# Antibody Fv replacements against Mpal_1084

A glutamate sits on a strand of the binding site, with a second glutamate two positions along and a helical face nearby. The target is the UPF0212 protein Mpal_1084 from Methanosphaerula palustris, and the binder is an antibody Fv. All structures and binding outcomes here are computed, not measured.

Target sequence: MPDYMVTLESAWIIKDVKTMDDAISIAIGEAGKRLNPAAKYVEIETGMMVCPLCNKALNCAVVVANTALVGLTLQMKVFRAESEEHAVRIAKSVIGKALRDVPLNVQDVQEL

Starting design: VH: QITLKESGPTLVKPTQTLTLTCTVSGFSLILLNVHWIRQPPGKALEWLGVIKKSGLKYYNAAFMSRLTITKDNSKNQVVLTMNNMDPVDTATYYCARLPDLFHKETYWGQGTLVTVSS VL: DIQMTQSPSSLSASVGDRVTITCKASQDVRIFLAWYQQKPGKAPKLLIYDAKKLQTGVPDRFSGSGYGTDFTFTISSLQPEDIATYFCQQVLDKRRTFGQGTKLEIK

Predicted starting complex, target first:
Amino acid sequence: MPDYMVTLESAWIIKDVKTMDDAISIAIGEAGKRLNPAAKYVEIETGMMVCPLCNKALNCAVVVANTALVGLTLQMKVFRAESEEHAVRIAKSVIGKALRDVPLNVQDVQEL
Amino acid sequence: QITLKESGPTLVKPTQTLTLTCTVSGFSLILLNVHWIRQPPGKALEWLGVIKKSGLKYYNAAFMSRLTITKDNSKNQVVLTMNNMDPVDTATYYCARLPDLFHKETYWGQGTLVTVSS
Amino acid sequence: DIQMTQSPSSLSASVGDRVTITCKASQDVRIFLAWYQQKPGKAPKLLIYDAKKLQTGVPDRFSGSGYGTDFTFTISSLQPEDIATYFCQQVLDKRRTFGQGTKLEIK
């Protein structure tokens, strides 16, 4: 049975921040804290938030009135899945359970 | 273009605390996991611990009681603190980005030799 | 912890020889194994990641193979500049562990 990489996009609202770097740091910290006990094979990256200047950019977040929207990409390796669909269900279940209040969309699935 | 550089004292007396600073240049520490590794002269590499981009920390169990890793994202610096140094702790200390499940890229500092003696 | 056992601990070979080093993990690490070259006084240099993939700029005389617990590193035709100590490292667990190293010398 093949291994898969499932990529999810996630949206994070961070209050009381003034800079993009602080907002990104807080979002990554919260994501890592929640994912650590539940999701062993998950990596956190700055997301594919729609930022025309940062098409491949790091540190993409929008800060308005001391509130930030931060996009994080969550990459999960799913080993020995029956299919792409099965790998997606596993990833959404594992990450969704850890991040139940965080909006998540499947962005990509790649057989390894 | 990522560079890591270790700095701190090269001579420490037994029982003293070692503090080493790893300065990261050319990339934001916010997005890096930084490892500390040491190598006694002529001996194998010893993994000490990691501070993840999230701020979570993991230590080698053998050193856990006297080892602390912290970071300051605004200074792009990671700090290793090791208490109660002993002559057997004489080694070259490295900070590094190691490969993981998702990244193949590695960057090692040049290393700093720390000698523990009277 | 995942223990990495590397053999041999030292090896002497002639230029042009095929050199083989093995690494055994105490637990299944799948493909997640790296091989490093370390020359005296220098930091380790990554040669191979994911058991068999060559890092950019690494000569193709270097190769790796294996899956799970048993891994092999090979230099197909030893060159004088290949004198170094070679280490394996498991990459599966966040608590990295290294093999004890193999010191390679030219006869």
């Amino acid at each position: 049975m093949p291994d898969y990489m499932v990529t999810l996009e996630s949206a994070w609202i961070i209050k009381d921040v003034k800079t993009m770097d602080d907002a990104i740091s807080i979002a990554i910290g919260e994501a890592g804290k929640r994912l650590n006990p539940a999701a062993k094979y998950v990596e956190i990256e700055t997301g594919m938030m729609v930022c025309p200047l940062c098409n491949k950019a790091l540190n993409c977040a929008v800060v308005v009135a001391n509130t930030a929207l931060v996009g994080l990409t969550l990459q999960m390796k799913v080993f020995r899945a029956e299919s792409e669909e099965h790998a997606v269900r596993i990833a959404k279940s594992v990450i969704g359970k850890a991040l139940r209040d965080v909006p998540l969309n499947v962005q990509d699935v790649q057989e390894l | 273009q990522i560079t890591l550089k270790e700095s701190g004292p090269t001579l420490v007396k037994p029982t003293q605390t070692l503090t080493l600073t790893c300065t990261v240049s050319g990339f934001s520490l916010i997005l890096l996991n930084v490892h500390w590794i040491r190598q006694p002269p002529g001996k194998a590499l010893e993994w000490l611990g990691v501070i993840k981009k999230s701020g979570l920390k993991y230590y080698n169990a053998a050193f856990m009681s006297r080892l602390t890793i912290t970071k300051d994202n605004s200074k792009n610096q990671v700090v290793l603190t090791m208490n109660n140094m002993d002559p057997v702790d004489t080694a070259t200390y490295y900070c590094a980005r190691l490969p993981d499940l998702f990244h193949k890229e590695t960057y090692w500092g040049q290393g700093t030799l720390v000698t523990v003696s009277s | 912890d995942i223990q990495m056992t590397q053999s041999p601990s030292s090896l002497s070979a002639s230029v042009g020889d095929r050199v083989t080093i093995t690494c055994k993990a105490s637990q299944d690490v799948r493909i997640f194994l790296a091989w490093y070259q370390q020359k005296p006084g220098k930091a380790p240099k990554l040669l191979i990641y994911d058991a068999k993939k060559l890092q950019t700029g690494v000569p193709d005389r270097f190769s790796g193979s294996g899956y799970g617990t048993d891994f092999t590193f090979t230099i197909s035709s030893l060159q004088p500049e290949d004198i170094a100590t070679y280490f394996c490292q498991q990459v599966l667990d966040k608590r990295r562990t290294f093999g004890q190293g193999t010191k390679l010398e030219i006869k």

Numbering is sequential along each chain, not by an antibody scheme. Binder residues carry VH or VL; all others belong to the target.

Trial 1. VL R30I is predicted to make the binder neither tighter nor looser than the starting design, which remains the incumbent. Isoleucine keeps the packing against target F79 and removes a positive charge near R80, so that repulsion seems to cost little.

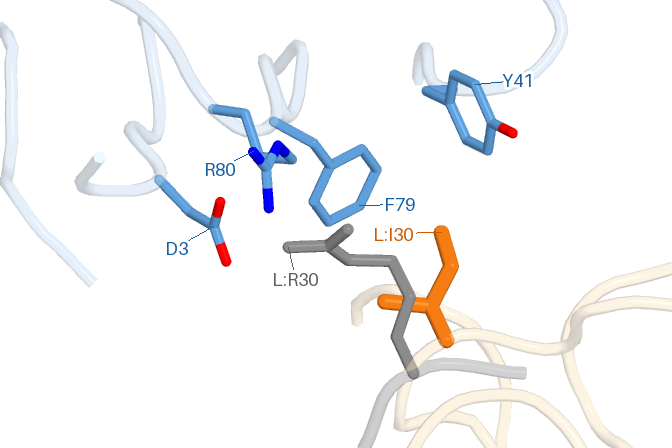
VL R30I beside target D3, Y41, F79 and R80, with the old side chain gray, the new one orange and target residues blue. Throughout, dashed lines are the polar contacts of just the one model drawn; only those that persist from model to model count as bonds in the text.

Trial 2. Introduce VH D100N and the predicted result is improved binding. Aspartate holds a negative charge near target E43, whereas the similarly sized, neutral asparagine hydrogen bonds to it. This relief plausibly outweighs VH H103 losing its contacts with E43 and E45. The variant becomes the incumbent.

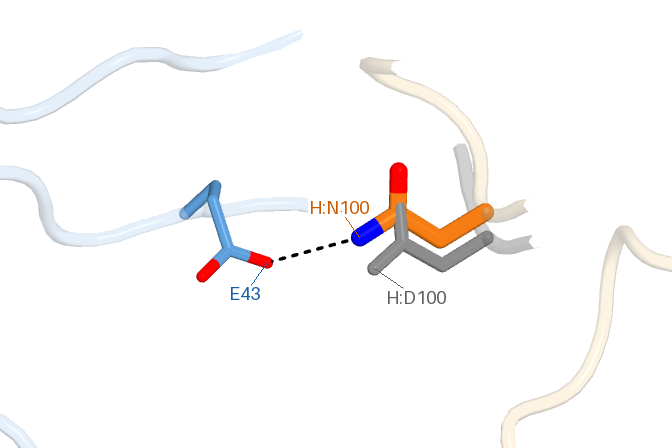
VH D100N beside target E43.

Trial 3. The VH I30F/S54T/N100D plus VL L92F variant is expected to bind far less strongly and is dropped. VH F30 and VH T54 cover more of the helical face, and VL F92 trades target Y41 for F79. VH D100 again places an acid beside E43, a likely contributor given trial 2, though the four effects cannot be separated.

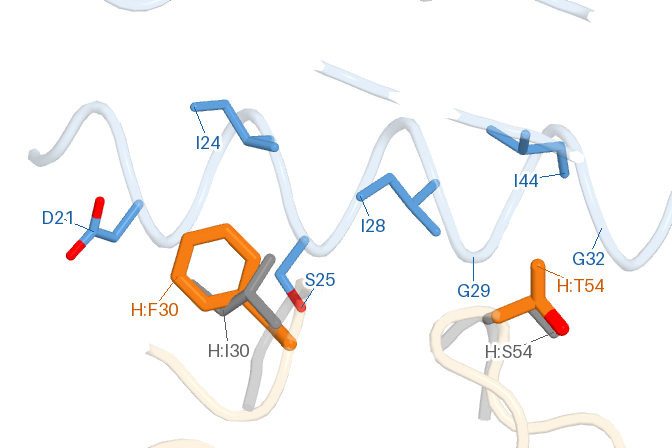
VH I30F/S54T near target D21, I24, S25, I28 and G32.

Trial 4. VH S54T alone is predicted to make the binder looser, so the incumbent stays. Threonine keeps target I28 and reaches G32, but VH L56 loses G32, VH L101 loses Y41, and the E43 salt bridge passes from VH K53 to VH K52. The added methyl may rearrange neighbouring contacts more than it adds useful surface.

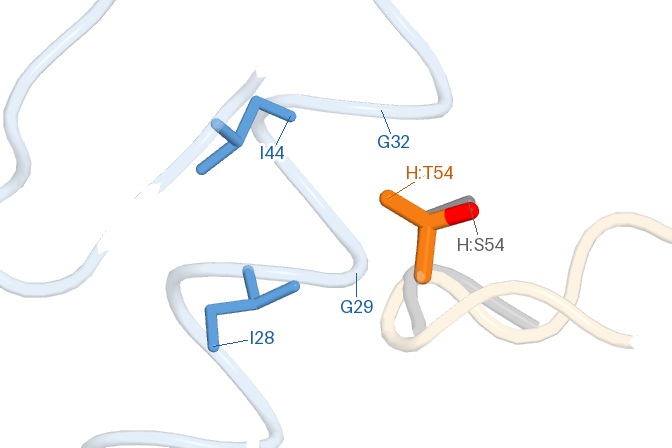
VH S54T near target I28, G29, G32 and I44.

Trial 5. Introduce VH L101G with VL K94P and computed binding improves, giving a new incumbent. Glycine gives up leucine's contacts with target Y41 and K77, including a backbone hydrogen bond, and only grazes E43 and Q75. Proline meets K40, where lysine had no lasting contact. E43 gains a hydrogen bond from VH N33 and a salt bridge from VH K52. A more pliable CDR-H3 may settle better around E43, but either replacement could be responsible.

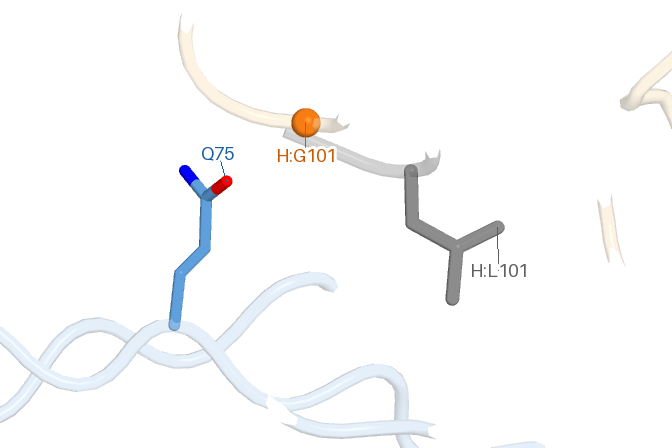
VH L101G near target Q75, with the old binder laid onto the new pose.

Trial 6. The VH I30F/K52E/K57T/P99I variant is expected to bind slightly more strongly, and all four replacements are carried forward. In CDR-H1, phenylalanine adds target I24 to the contacts with D21 and S25. VH E52 gives up the E43 salt bridge, while VH positions 57 and 99 remain without stable target contacts. The VH G101 backbone now hydrogen bonds to E43, and VH L56 and VH Y58 regain N36. No single replacement can take the credit.

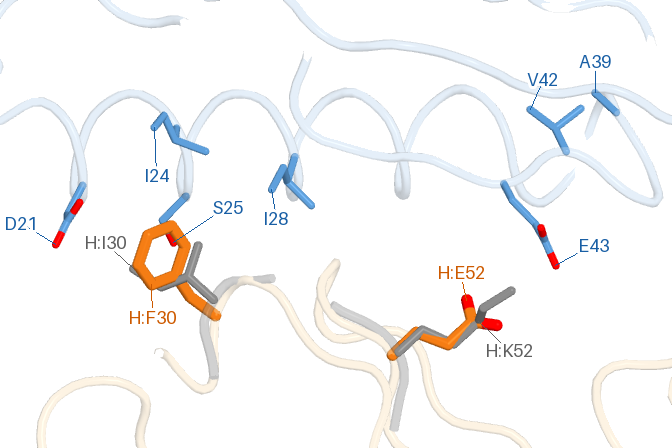
VH I30F/K52E near target D21, I24, S25 and E43.

Trial 7. VH F30I is predicted to leave the binder neither tighter nor looser, and the incumbent stands. Isoleucine retains only target D21, but VH L31 picks up T46, and VH K53 and VH F102 pack against I44. The ring therefore appears unnecessary for the previous slight gain.

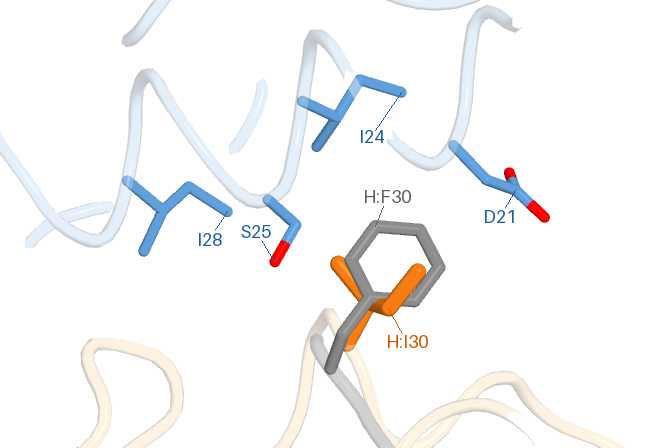
VH F30I beside target D21, I24, S25 and I28.

Trial 8. Introduce VH S28P/F30I/L56E with VL V91T and modelled binding hardly shifts, so none is kept. VH I30 lies against target S25 and I28. VH E56 loses leucine's G32 contact but hydrogen bonds to N36, perhaps an even exchange. VH position 28 and VL position 91 have no lasting target contact before or after.

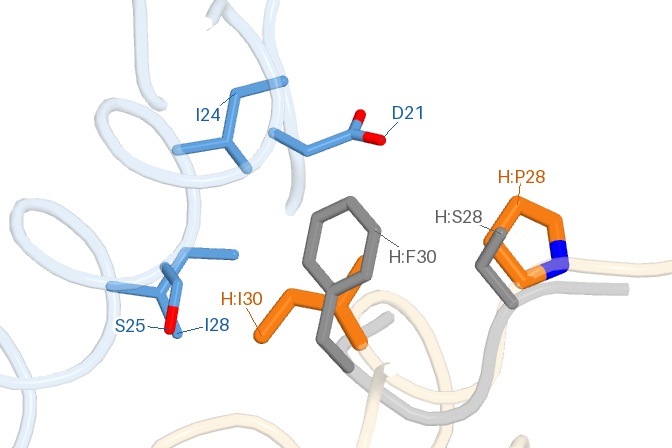
VH S28P/F30I near target D21, I24, S25 and I28.

Trial 9. The VH S54E/N100Y/G101R/F102L variant is expected to bind far less strongly and is discarded. No reliable pose emerges, so its contacts are unknown. In the incumbent, the three CDR-H3 residues all touch target E43, with VH F102 also covering E45, T73 and Q75. Bulky tyrosine and arginine may not fit this close approach.

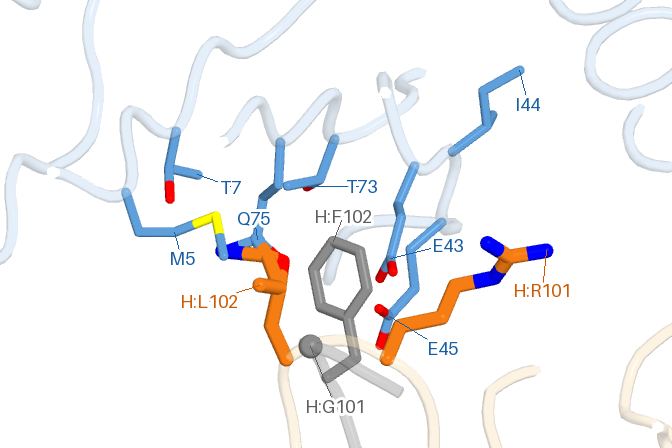
VH G101R/F102L with target E43, E45, T73 and Q75.

Trial 10. VH F102N with VL R30Y is predicted to make a looser binder than the incumbent, which stays. Asparagine exchanges the ring's broad packing across the strands for a hydrogen bond to target Q75. Tyrosine still lies against F79 and R80 but lacks the salt bridge that arginine makes with D3. Either loss could matter.

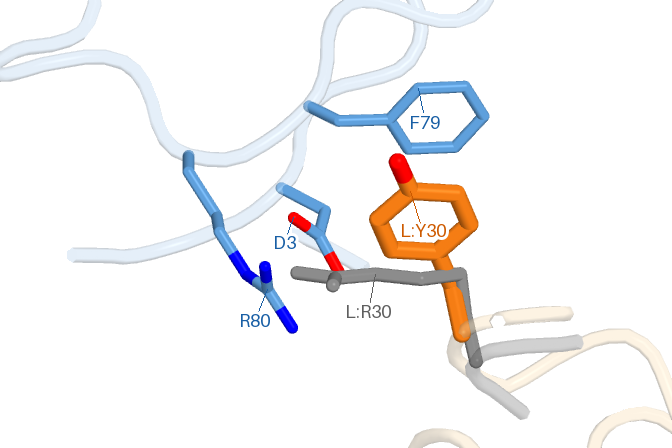
VL R30Y beside target D3, F79 and R80.

Trial 11. Introduce VH F30Y/G101H/F102N with VL R30F and the prediction is no real shift in binding; the incumbent holds. VH Y30 adds a hydrogen bond to target D21, VH H101 reaches M5 and Q110, and VH N102 bonds to both E45 and Q75. VL F30 keeps only F79. The new polar contacts may offset the lost ring and salt bridge.

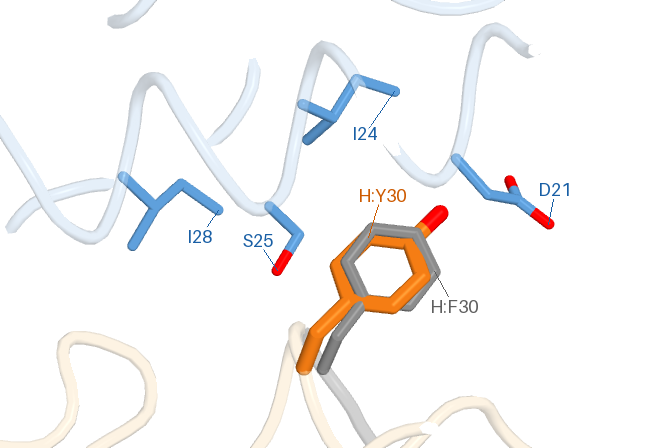
VH F30Y beside target D21, I24, S25 and I28.

Trial 12. The VH S54T/T106A plus VL R30H/L92F variant is predicted to bind less strongly and is set aside. Histidine reduces the target D3 salt bridge to a hydrogen bond, and VL F92 loses Y41. VH T54 again reaches G32, while VH L56 and VH Y58 release N36. VH position 106 stays out of steady contact. Several small losses may be adding up.

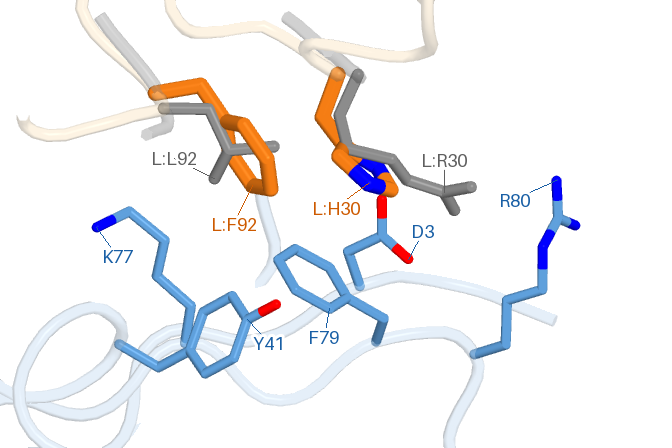
VL R30H/L92F near target D3, Y41, K77, F79 and R80.

Trial 13. VL L92Y is expected to loosen the binder, leaving the incumbent in place. This CDR-L3 leucine touches target Y41, K77 and F79, whereas tyrosine keeps only F79. Hydrogen bonds from VH to N36 and E43 also disappear. A branched aliphatic side chain seems to nest among these residues better than a flat phenol.

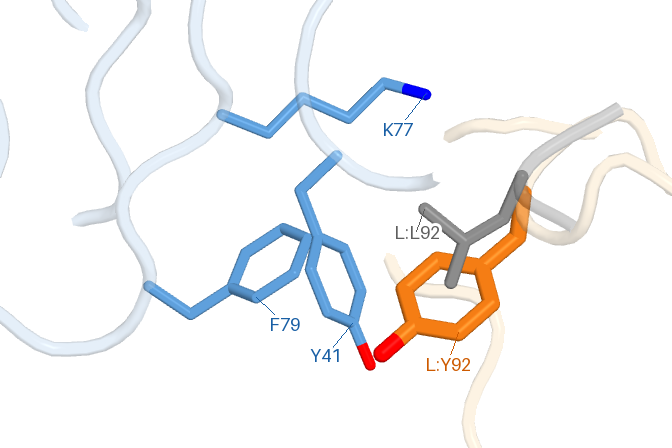
VL L92Y beside target Y41, K77 and F79.

Trial 14. Introduce VH F30K/L31Y/F102H with VL L92S and expected binding declines sharply, so the variant is dropped. Its placement is too uncertain to assign contacts. Hydrophobic residues facing the target helix, the strands and F79 all turn polar or charged together, which may remove too much packing.

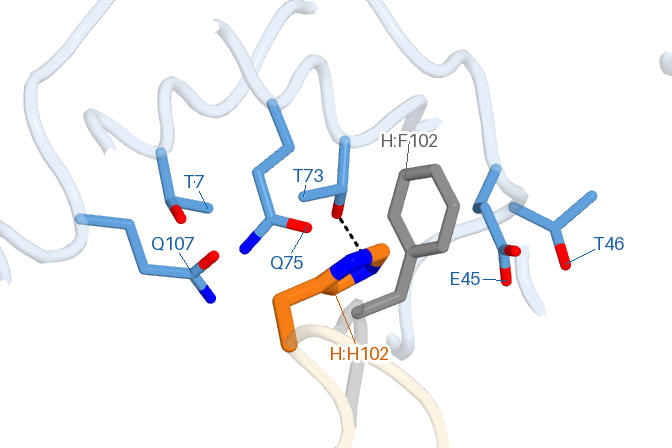
VH F102H near target E45, T73 and Q75, with the old binder laid onto the new pose.

Trial 15. The VH F30I/S54T plus VL V91T/L92F variant is predicted to bind about as strongly as the incumbent and does not displace it. VH I30 loses target I24, VH T54 adds G32, and VL F92 keeps only F79. New packing on I44 and T46 may compensate, but the contacts do not clearly explain why VH S54T is tolerated here.

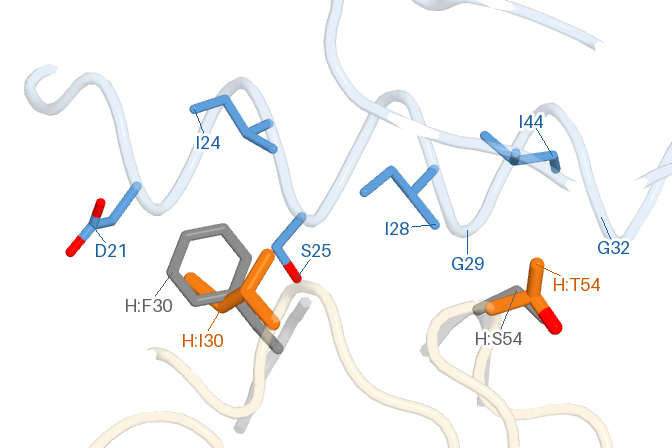
VH F30I/S54T near target D21, I24, S25, I28 and G32.

Trial 16. VH F102A/H103Y is expected to make a far looser binder and is rejected. The complex cannot be modelled with confidence. Alanine removes the ring that spans the strands, and tyrosine replaces a histidine that hydrogen bonds to target E45, so CDR-H3 plausibly loses its grip.

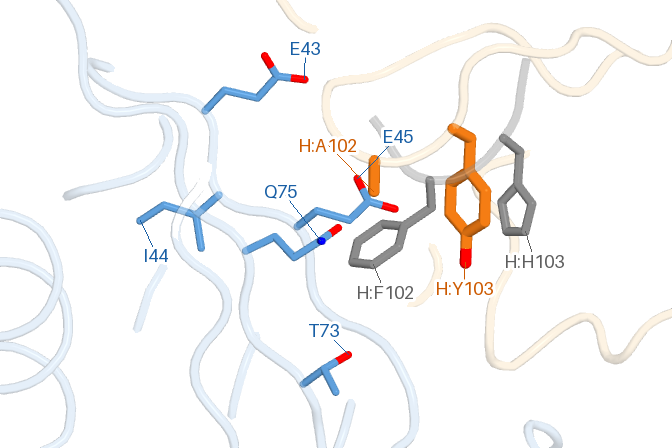
VH F102A/H103Y with target E43, I44, E45, T73 and Q75.

The best design is the incumbent from trial 6, predicted to bind far better than the start. It carries VH I30F/K52E/K57T/P99I/D100N/L101G and VL K94P.

Final design: VH: QITLKESGPTLVKPTQTLTLTCTVSGFSLFLLNVHWIRQPPGKALEWLGVIEKSGLTYYNAAFMSRLTITKDNSKNQVVLTMNNMDPVDTATYYCARLINGFHKETYWGQGTLVTVSS VL: DIQMTQSPSSLSASVGDRVTITCKASQDVRIFLAWYQQKPGKAPKLLIYDAKKLQTGVPDRFSGSGYGTDFTFTISSLQPEDIATYFCQQVLDPRRTFGQGTKLEIK

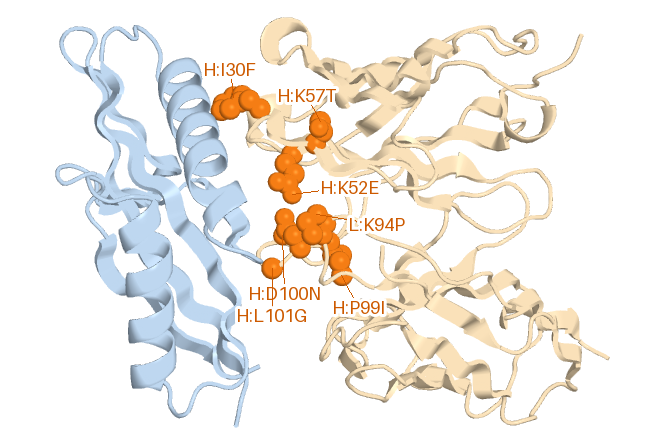
The whole final complex, with the target pale blue, the binder pale orange and side chains that differ from the start as orange spheres.

The predictions favor a CDR-H3 that complements the acidic pair E43 and E45. At VH 100, a neutral amide is preferred to an acid. Glycine at VH 101 and phenylalanine at VH 102 suit the strand surface, although neither position is tested alone and a histidine and asparagine pair holds level in one combination. VH K53 and VH H103 supply a salt bridge and a hydrogen bond to E45.

Around this centre, the models favor a small serine at VH 54 against I28 and leucine at VL 92 among Y41, K77 and F79. VH L56 and VH Y58 hold N36, while VL R30 and VL F32 cover F79. VH 30 accepts either isoleucine or phenylalanine, and VL 30 also has some latitude. The predictions argue against aspartate at VH 100, tyrosine at VL 92, threonine at VH 54 in most settings, and removing the VH F102 ring without compensating contacts.